The target is mannose-6-phosphate isomerase from Candidatus Uhrbacteria, an enzyme that interconverts mannose-6-phosphate and fructose-6-phosphate; the chain used here may be only one domain of it. The binder is a nanobody. Structures and outcomes alike are computed: every effect below is a structure prediction model's judgment of the interface, and no experiment has confirmed any of it.

Target sequence: MNETTPINIRPWGRYDILETGVAHQVKRITVEPHYRLSLQFHHFRVEHWIVVSGQGLMTLVDQEFQINPGSYVCVPVETLHRVECISDEPLVFIEVWTGSLLNENDIVRVQDDYARVASSSSCSHESY

Starting binder sequence: EVQLVESGGGLVQAGGSLRLSCVASGITFGNGLTAWYRQPPGNERDWVATIQRSVSAYADSVKGRFTVSRDNAKNTLYLQMNSLEPEDTATYYCWDSAYRIWGQGTLVTVSS

Here is the predicted structure of the unmutated complex.
């Protein structure tokens, strides 16, 4: 069952949930030019990314590499990662979640450009 | 068989220092993600610091005061805590991602 047109605005851009199943979720992630996601990891999910448009700088633990339309990235559970949009157009990628617990709150932000509050007592409108 | 054992907690005055240790047995830390969390009295467990391979990162509340390190030869994760504040009072837990296990915790109490 897909949620039609949910808009999830974040300081770096937005995400759109395209499909939710029992054992997966599909999202479209849009990162605005020269913004980046927090450096983060997840306990329970694997993320599979396919870049649709734009260019990004991917950080995967201690490696950095550019991603372009058609690039595939697998982010295993418990793996430090971040992406930055390095193009003048937005970076857009499709993100598929698989794993034992598919919850938006399954995130540990270890470096955050946006000063978001820790998960246990967040009052920020933009924290998520 | 597989376990993490924290040690090094105790009572310390504000401004003081402690070094926590987490020794793994039955597994090898290697290059996997390991982390320190803490649970203040009456609160949820909060992330403190992470190390994965050579990359380390810290919660904003502890940056500049705490240092995480791992000695793979001793199979031990460390947390050096300097300039301790009463707000650092908590039970500190070690987390290993490969086996998805927690240690039993070690209590740190910082008195003003």
């Amino acid at each position: 069952m897909n949620e039609t047109t949910p808009i999830n605005i974040r300081p770096w851009g937005r995400y759109d949930i395209l499909e939710t199943g029992v054992a997966h979720q599909v999202k479209r992630i849009t990162v605005e030019p020269h913004y980046r996601l927090s450096l983060q990891f997840h306990h329970f999910r694997v993320e599979h990314w396919i870049v649709v448009s734009g260019q990004g700088l991917m950080t995967l633990v201690d490696q950095e590499f550019q991603i372009n339309p058609g690039s595939y990235v697998c982010v295993p559970v418990e793996t430090l990662h971040r992406v930055e949009c390095i193009s003048d157009e937005p970076l857009v990628f499709i993100e598929v979640w698989t794993g034992s617990l598919l919850n938006e709150n399954d995130i540990v932000r270890v470096q955050d450009d946006y000063a978001r509050v820790a998960s246990s007592s967040s009052c920020s409108h933009e924290s998520y | 068989e597989v376990q993490l054992v924290e040690s090094g907690g105790g009572l310390v005055q504000a401004g003081g220092s402690l070094r926590l240790s987490c020794v793994a047995s039955g597994i090898t830390f290697g290059n996997g993600l390991t982390a320190w969390y803490r649970q203040p009295p009456g609160n949820e467990r909060d992330w403190v610091a992470t190390i994965q391979r050579s990359v380390s990162a810290y919660a904003d509340s502890v940056k500049g005061r705490f240092t995480v390190s791992r000695d793979n030869a001793k199979n031990t994760l460390y947390l050096q805590m300097n300039s301790l504040e009463p707000e650092d009072t908590a039970t500190y837990y070690c987390w290993d991602s490969a086996y998805r296990i927690w240690g039993q915790g070690t209590l740190v109490t910082v008195s003003s």

Residues are numbered sequentially along each chain, so binder numbers may differ from the usual antibody schemes.

In its modelled pose, the starting design lies across target strands carrying L39, F41, V108 and V110, and against loops that include H43, F44, V61, D62, E78 and L80. Binder L33, in CDR1, packs on F41 and E78. In CDR2, T50 packs on F41, Q52 hydrogen-bonds to the backbone of E78 and L80, R53 forms a salt bridge with D62, V55 packs on V61, D62 and L80, and A57 rests on V110. In CDR3, W95 covers H43 and E78, S97 touches E78, and R100 pairs with E78 while hydrogen-bonding to the backbone of H43. Framework residues help too: W47 packs on V108 and V110, and Y37 hydrogen-bonds to H43.

## Design 1: Y58I

Problem: Binder Y58, at the end of CDR2, only grazes target V110. What happens when its polar ring gives way to a greasy, branched side chain?

Solution: The swap is strongly favored by the calculation, and Y58I joins the incumbent. Yet I58 grazes V110 just as lightly as Y58 did. The one recorded gain is elsewhere, a hydrogen bond from binder W95 to E78. These contacts don't account for so large an effect.

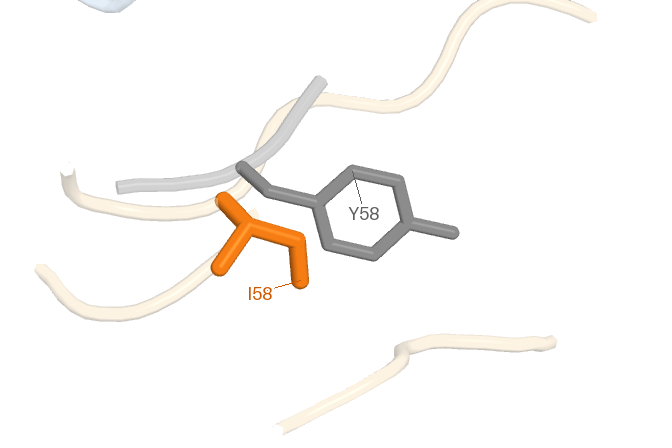
Close-up of Y58I, with the old side chain gray and the new one orange; the target's residues are blue in these views, but none is close enough to be drawn here. Dashes in these pictures mark polar contacts in a single prediction; the text counts only contacts that most of the models share.

## Design 2: R100N

Problem: R100 in CDR3 forms a salt bridge with target E78 and hydrogen-bonds to the backbone of H43. Can asparagine, polar but shorter and uncharged, stand in?

Solution: Predicted affinity falls sharply, and the incumbent stays. The model no longer places the binder with confidence, so there are no new contacts to read. A likely reason is the lost positive charge, which leaves E78 without its partner.

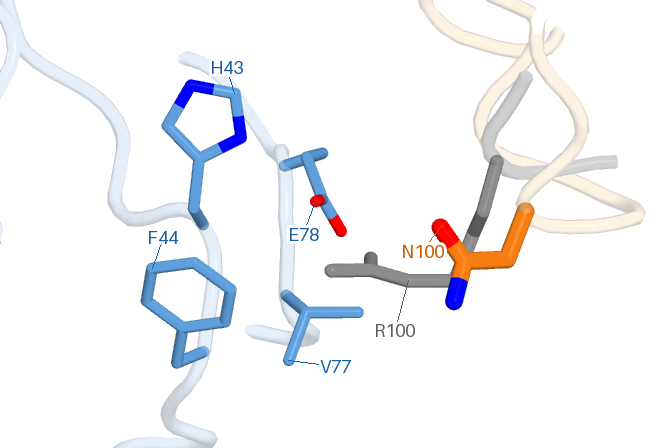
Close-up of R100N, with target residues H43, F44, V77 and E78.

## Design 3: S97G

Problem: S97, also in CDR3, packs on target E78. What does removing its side chain altogether do?

Solution: This design is predicted to bind more tightly, by a clear margin, and S97G is carried forward. G97 now just brushes E78, while binder S54 gains a hydrogen bond to D62. Perhaps the loop sits better with less bulk here, though the contacts alone can't prove it.

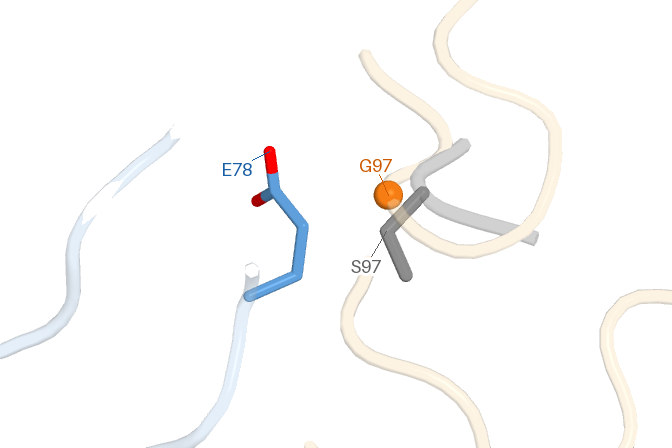
Close-up of S97G, with target residue E78.

## Design 4: L33K

Problem: L33 in CDR1 packs on target F41 and E78. Lysine could offer E78 a positive charge. Is that a good trade for leucine?

Solution: The calculation heavily disfavors it, and the incumbent is unchanged. No reliable pose emerges. The probable cost is a charged group placed where a greasy side chain had been covering F41.

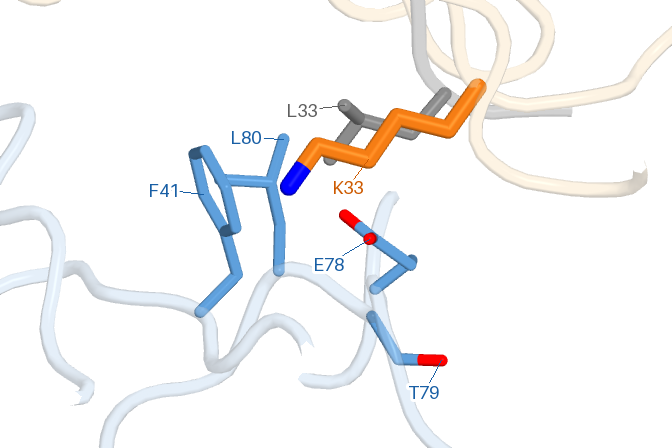
Close-up of L33K, with target residues F41, E78, T79 and L80.

## Design 5: T50V

Problem: In the incumbent, T50 of CDR2 makes only slight contact with target F41 and L80. Valine is similar in size but wholly nonpolar. Does it help?

Solution: Predicted affinity neither rises nor falls to speak of, so T50 is kept. V50 does pack on F41 and V110, as a greasy side chain might beside such neighbors, but the extra contact earns nothing measurable in the prediction.

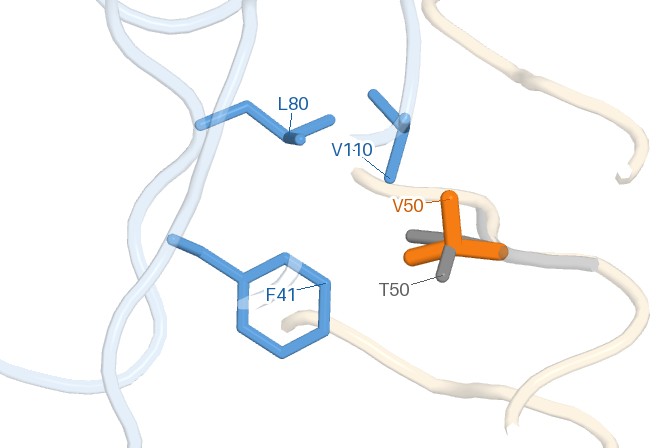
Close-up of T50V, with target residues F41, L80 and V110.

## Design 6: G97E

Problem: G97 barely meets target E78. What if the position receives a long, acidic side chain?

Solution: The design is predicted to bind much more weakly, and G97 stays. The pose is no longer confident. Glutamate brings both bulk and a negative charge close to the negative E78, and either could be to blame.

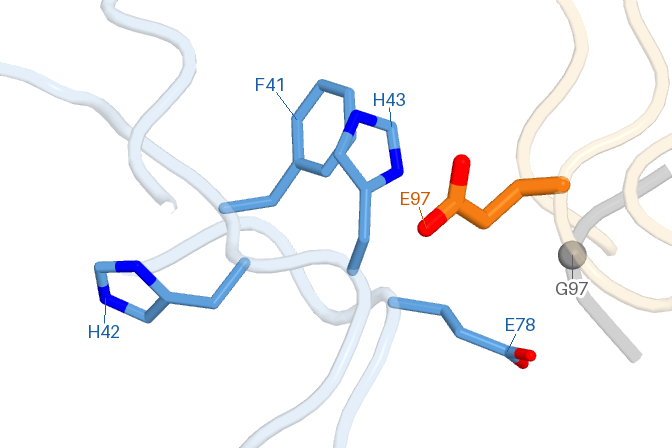
Close-up of G97E, with target residues F41, H42, H43 and E78.

## Design 7: T50F

Problem: T50 still touches F41 and L80 only lightly. Valine made no difference here; would a full aromatic ring?

Solution: It is strongly disfavored by the calculation, and the incumbent holds. The model loses its confident placement. Since valine is tolerated, greasiness is unlikely to be the trouble; the size of the ring is the likelier one.

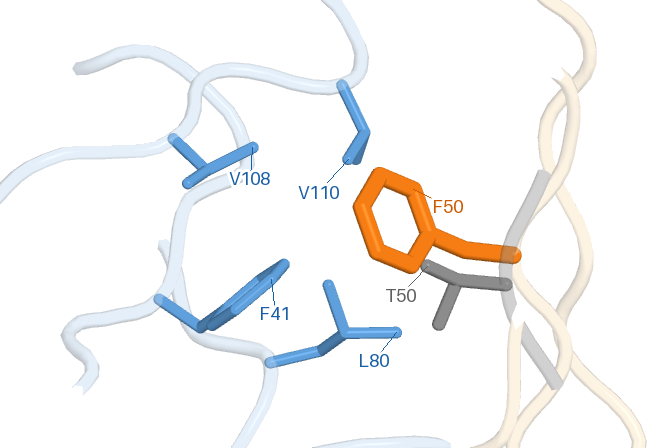
Close-up of T50F, with target residues F41, L80, V108 and V110.

## Design 8: R53S

Problem: R53 in CDR2 packs on target V61 and forms a salt bridge with D62. How much is lost if it shrinks to serine?

Solution: Hardly anything, by this prediction: the design scores level with the incumbent, which is retained. S53 hydrogen-bonds to D62, though binder V55 no longer packs on V61. A polar link to D62 may be enough here, even without the charge.

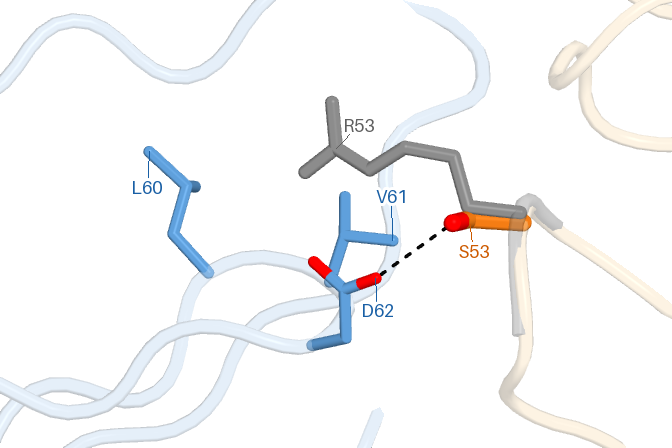
Close-up of R53S, with target residues L60, V61 and D62.

## Design 9: L33F/Q52L/S54G

Problem: Three swaps arrive together. L33 packs on target F41 and E78; Q52 packs on V61 and hydrogen-bonds to the backbone of E78 and L80; S54 hydrogen-bonds to D62. Can a larger ring at 33 make up for two lost polar groups?

Solution: Predicted affinity drops steeply, and none of the three is kept. With no dependable pose, the blame can't be divided. The loss of polar side chains at 52 and 54 is a plausible contributor, but no single swap is tested alone here.

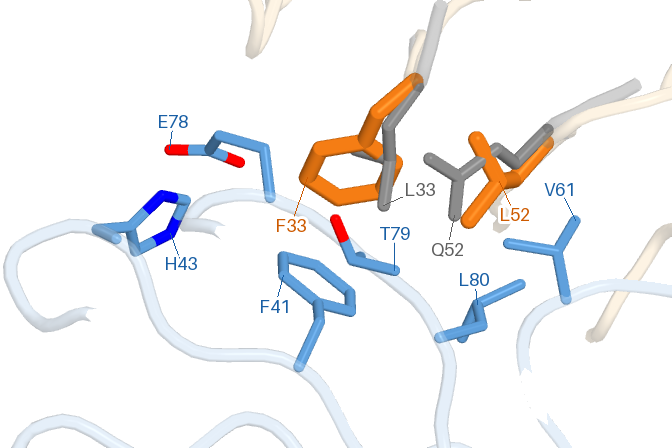
Close-up of L33F and Q52L, laid onto the earlier design's pose, with target residues F41, H43, V61, E78, T79 and L80.

## Design 10: R53K

Problem: R53 again packs on target V61 and pairs with D62. Lysine keeps the positive charge on a different side chain. Does that matter?

Solution: The calculation sees no real difference, and R53 remains. K53 keeps the salt bridge and packs on both V61 and D62, while binder S54 loses its hydrogen bond to D62. Keeping the charge probably keeps the interaction.

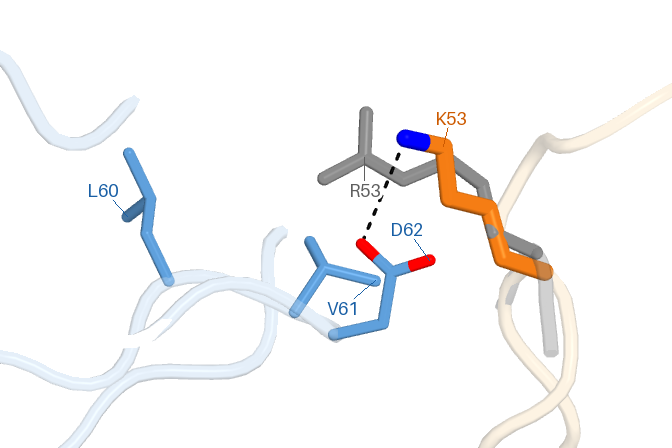
Close-up of R53K, with target residues L60, V61 and D62.

## Design 11: R100E

Problem: R100 hydrogen-bonds to the backbone of target H43, packs on F44 and pairs with E78. What does reversing its charge do?

Solution: The design is predicted to bind far more weakly, so R100 stays. E100 now sits near E78 with the same negative charge, and repulsion is the natural inference. Binder S54 also loses its hydrogen bond to D62.

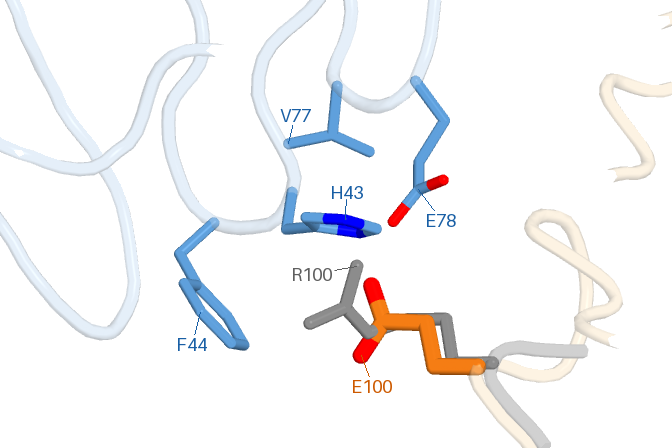
Close-up of R100E, with target residues H43, F44, V77 and E78.

## Design 12: A57Y/W95Y/R100K

Problem: A57 in CDR2 packs on target V110. W95 packs on H43 and E78 and hydrogen-bonds to E78. R100 pairs with E78, packs on F44 and holds the backbone of H43. What follows from two tyrosines and a lysine at once?

Solution: The trio is favored by the calculation, clearly though not hugely, and all three swaps enter the incumbent. Y57 spreads over L39, L80, V110 and Q111; Y95 hydrogen-bonds to both H43 and E78; K100 keeps the salt bridge and the link to H43's backbone. In exchange, Y37 loses its hydrogen bond to H43 and V55 its packing on L80. The wider reach of Y57 may help, but the swaps aren't separated, so none can claim the gain.

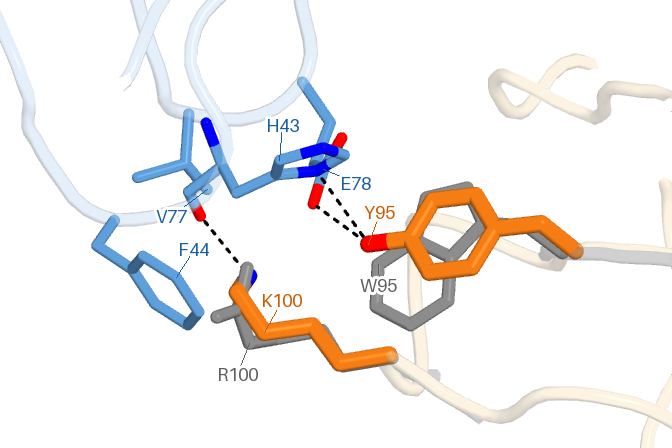
Close-up of R100K and W95Y, with target residues H43, F44, V77 and E78.

## Design 13: S54R

Problem: S54 in CDR2 hydrogen-bonds to target D62. Would a positive charge there do better?

Solution: The prediction is a tie, and S54 is kept. R54 forms a salt bridge with D62, as opposite charges should. Since R53 already pairs with D62 in the incumbent, a second positive charge may add little.

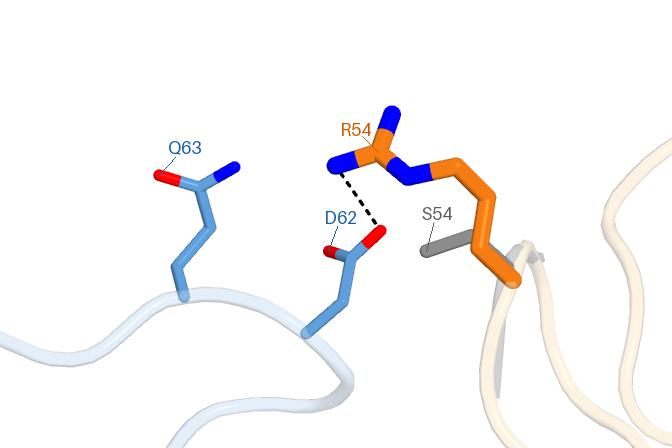
Close-up of S54R, with target residues D62 and Q63.

## Design 14: S54D/Y57N/G97E

Problem: S54 hydrogen-bonds to target D62, Y57 packs on L39, L80, V110 and Q111, and G97 just grazes E78. What if these become aspartate, asparagine and glutamate?

Solution: Predicted affinity collapses, and the incumbent stands. No trustworthy pose remains. G97E did as badly alone in an earlier incumbent, so it might suffice; how much the other two add is unknown.

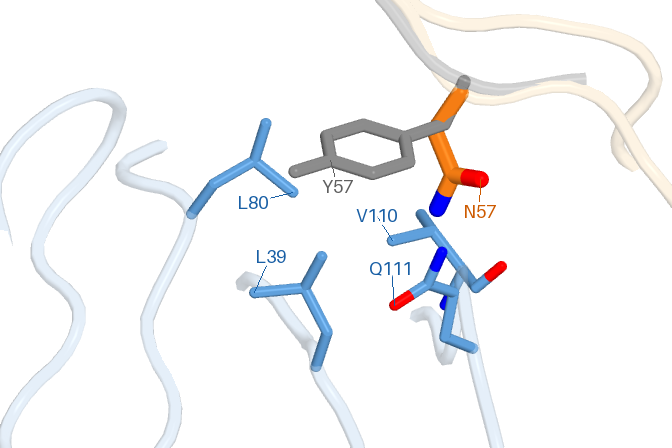
Close-up of Y57N, laid onto the earlier design's pose, with target residues L39, L80, V110 and Q111.

## Design 15: V55L/Y95H/G97F

Problem: V55 packs on target V61 and D62, Y95 packs on and hydrogen-bonds to H43 and E78, and G97 lightly touches E78. Can leucine, histidine and phenylalanine replace them?

Solution: The calculation strongly disfavors the set, and nothing is carried forward. The binder's placement becomes uncertain. Bulk at 97 is a reasonable suspect, but the three swaps are not untangled.

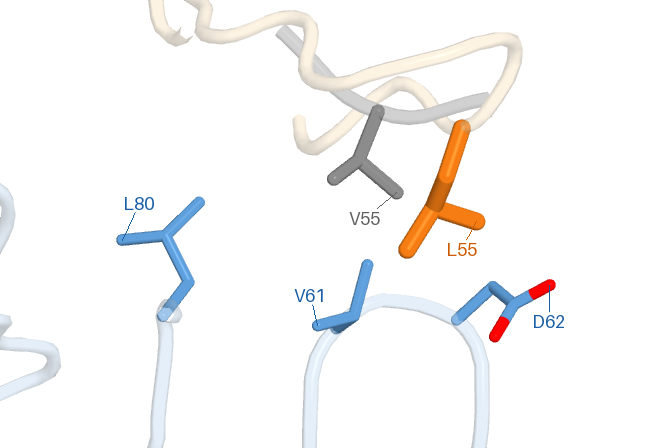
Close-up of V55L, with target residues V61, D62 and L80.

## Design 16: G97N

Problem: G97 makes only faint contact with target E78. Asparagine is uncharged and of moderate size. Is it acceptable?

Solution: It is predicted to bind much more weakly, and G97 stays, with no confident pose for the variant. Asparagine has no charge to clash with E78, so side-chain size looks like the more general problem at this position.

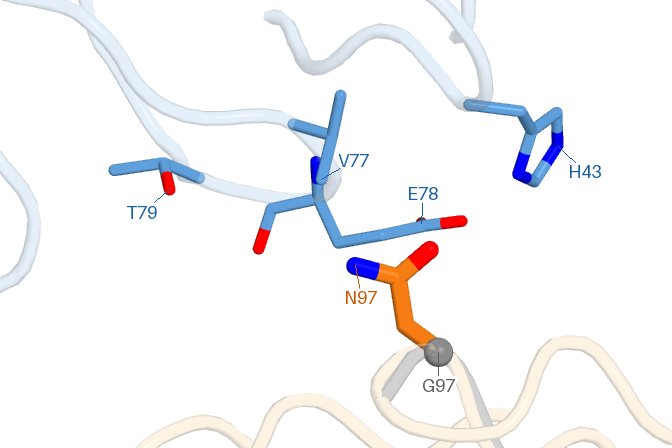
Close-up of G97N, laid onto the earlier design's pose, with target residues H43, V77, E78 and T79.

## Design 17: Q52I/R53F/Y95D

Problem: Q52 packs on target V61 and hydrogen-bonds to the backbone of E78 and L80; R53 packs on V61 and pairs with D62; Y95 packs on and hydrogen-bonds to H43 and E78. What if they turn into isoleucine, phenylalanine and aspartate?

Solution: A large fall in predicted affinity follows, and all three are dropped. The pose is lost. The set removes polar partners at 52 and 53 and puts an acid near E78; any of these could hurt, and the design can't say which does.

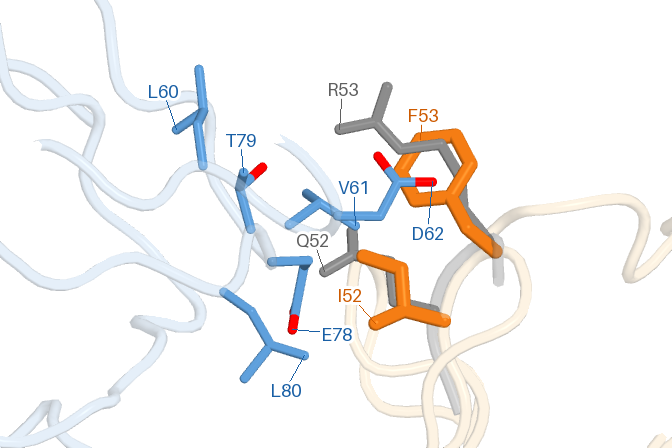
Close-up of Q52I and R53F, laid onto the earlier design's pose, with target residues L60, V61, D62, E78, T79 and L80.

## Design 18: L33T

Problem: L33 packs on target F41 and E78. Threonine is smaller and can hydrogen-bond. Does that compensate?

Solution: It doesn't, according to the calculation, which disfavors the swap by a wide margin; L33 is kept. T33 hydrogen-bonds to the backbone of E78 but no longer packs on F41. The lost greasy contact probably outweighs the new polar one.

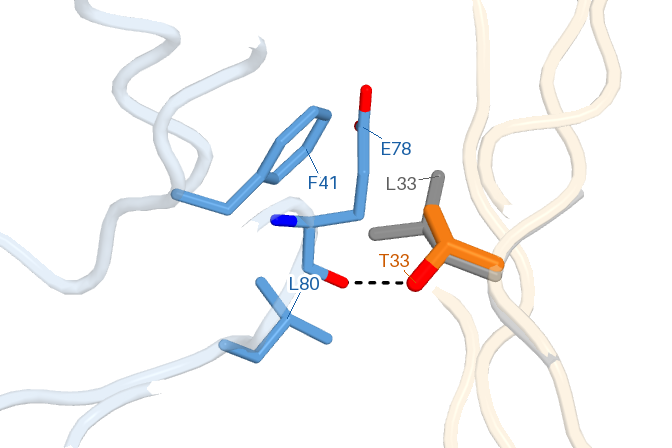
Close-up of L33T, with target residues F41, E78 and L80.

## What this target wants from a binder

The best design overall is the incumbent reached with A57Y/W95Y/R100K, which also carries Y58I and S97G. It is predicted to bind far more tightly than the start.

Final binder sequence: EVQLVESGGGLVQAGGSLRLSCVASGITFGNGLTAWYRQPPGNERDWVATIQRSVSYIADSVKGRFTVSRDNAKNTLYLQMNSLEPEDTATYYCYDGAYKIWGQGTLVTVSS

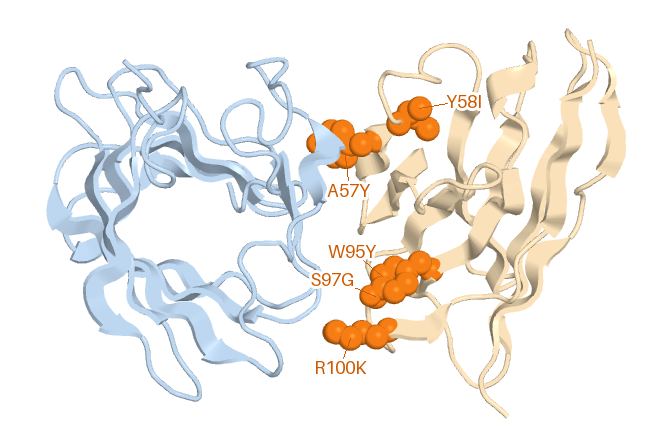
The whole final complex, with the target pale blue, the binder pale orange, and the side chains that differ from the start shown as orange spheres.

The predictions favor a greasy side chain at binder 33 to cover target F41: lysine and threonine both fare badly, while phenylalanine is tried only in company. At 100 they favor a positive charge facing E78. Asparagine and glutamate there are heavily disfavored, and lysine appears in a winning set.

Position 97 calls for almost nothing: glycine beats serine, and glutamate and asparagine each fail alone. Position 50 accepts threonine or valine, but not phenylalanine. Near D62, the predictions are relaxed about polar choices, with arginine, lysine and serine level at 53, and serine and arginine level at 54.

Tyrosines at 57 and 95 belong to the best design and make broad contacts, but their separate worth is untested. So is that of Q52, whose replacements fail only in groups; keeping it is the cautious choice. Isoleucine at 58 is strongly favored for reasons the contacts don't show. Above all, the predictions advise against negative charge near E78, bulk at 97, and giving up the greasy contact with F41.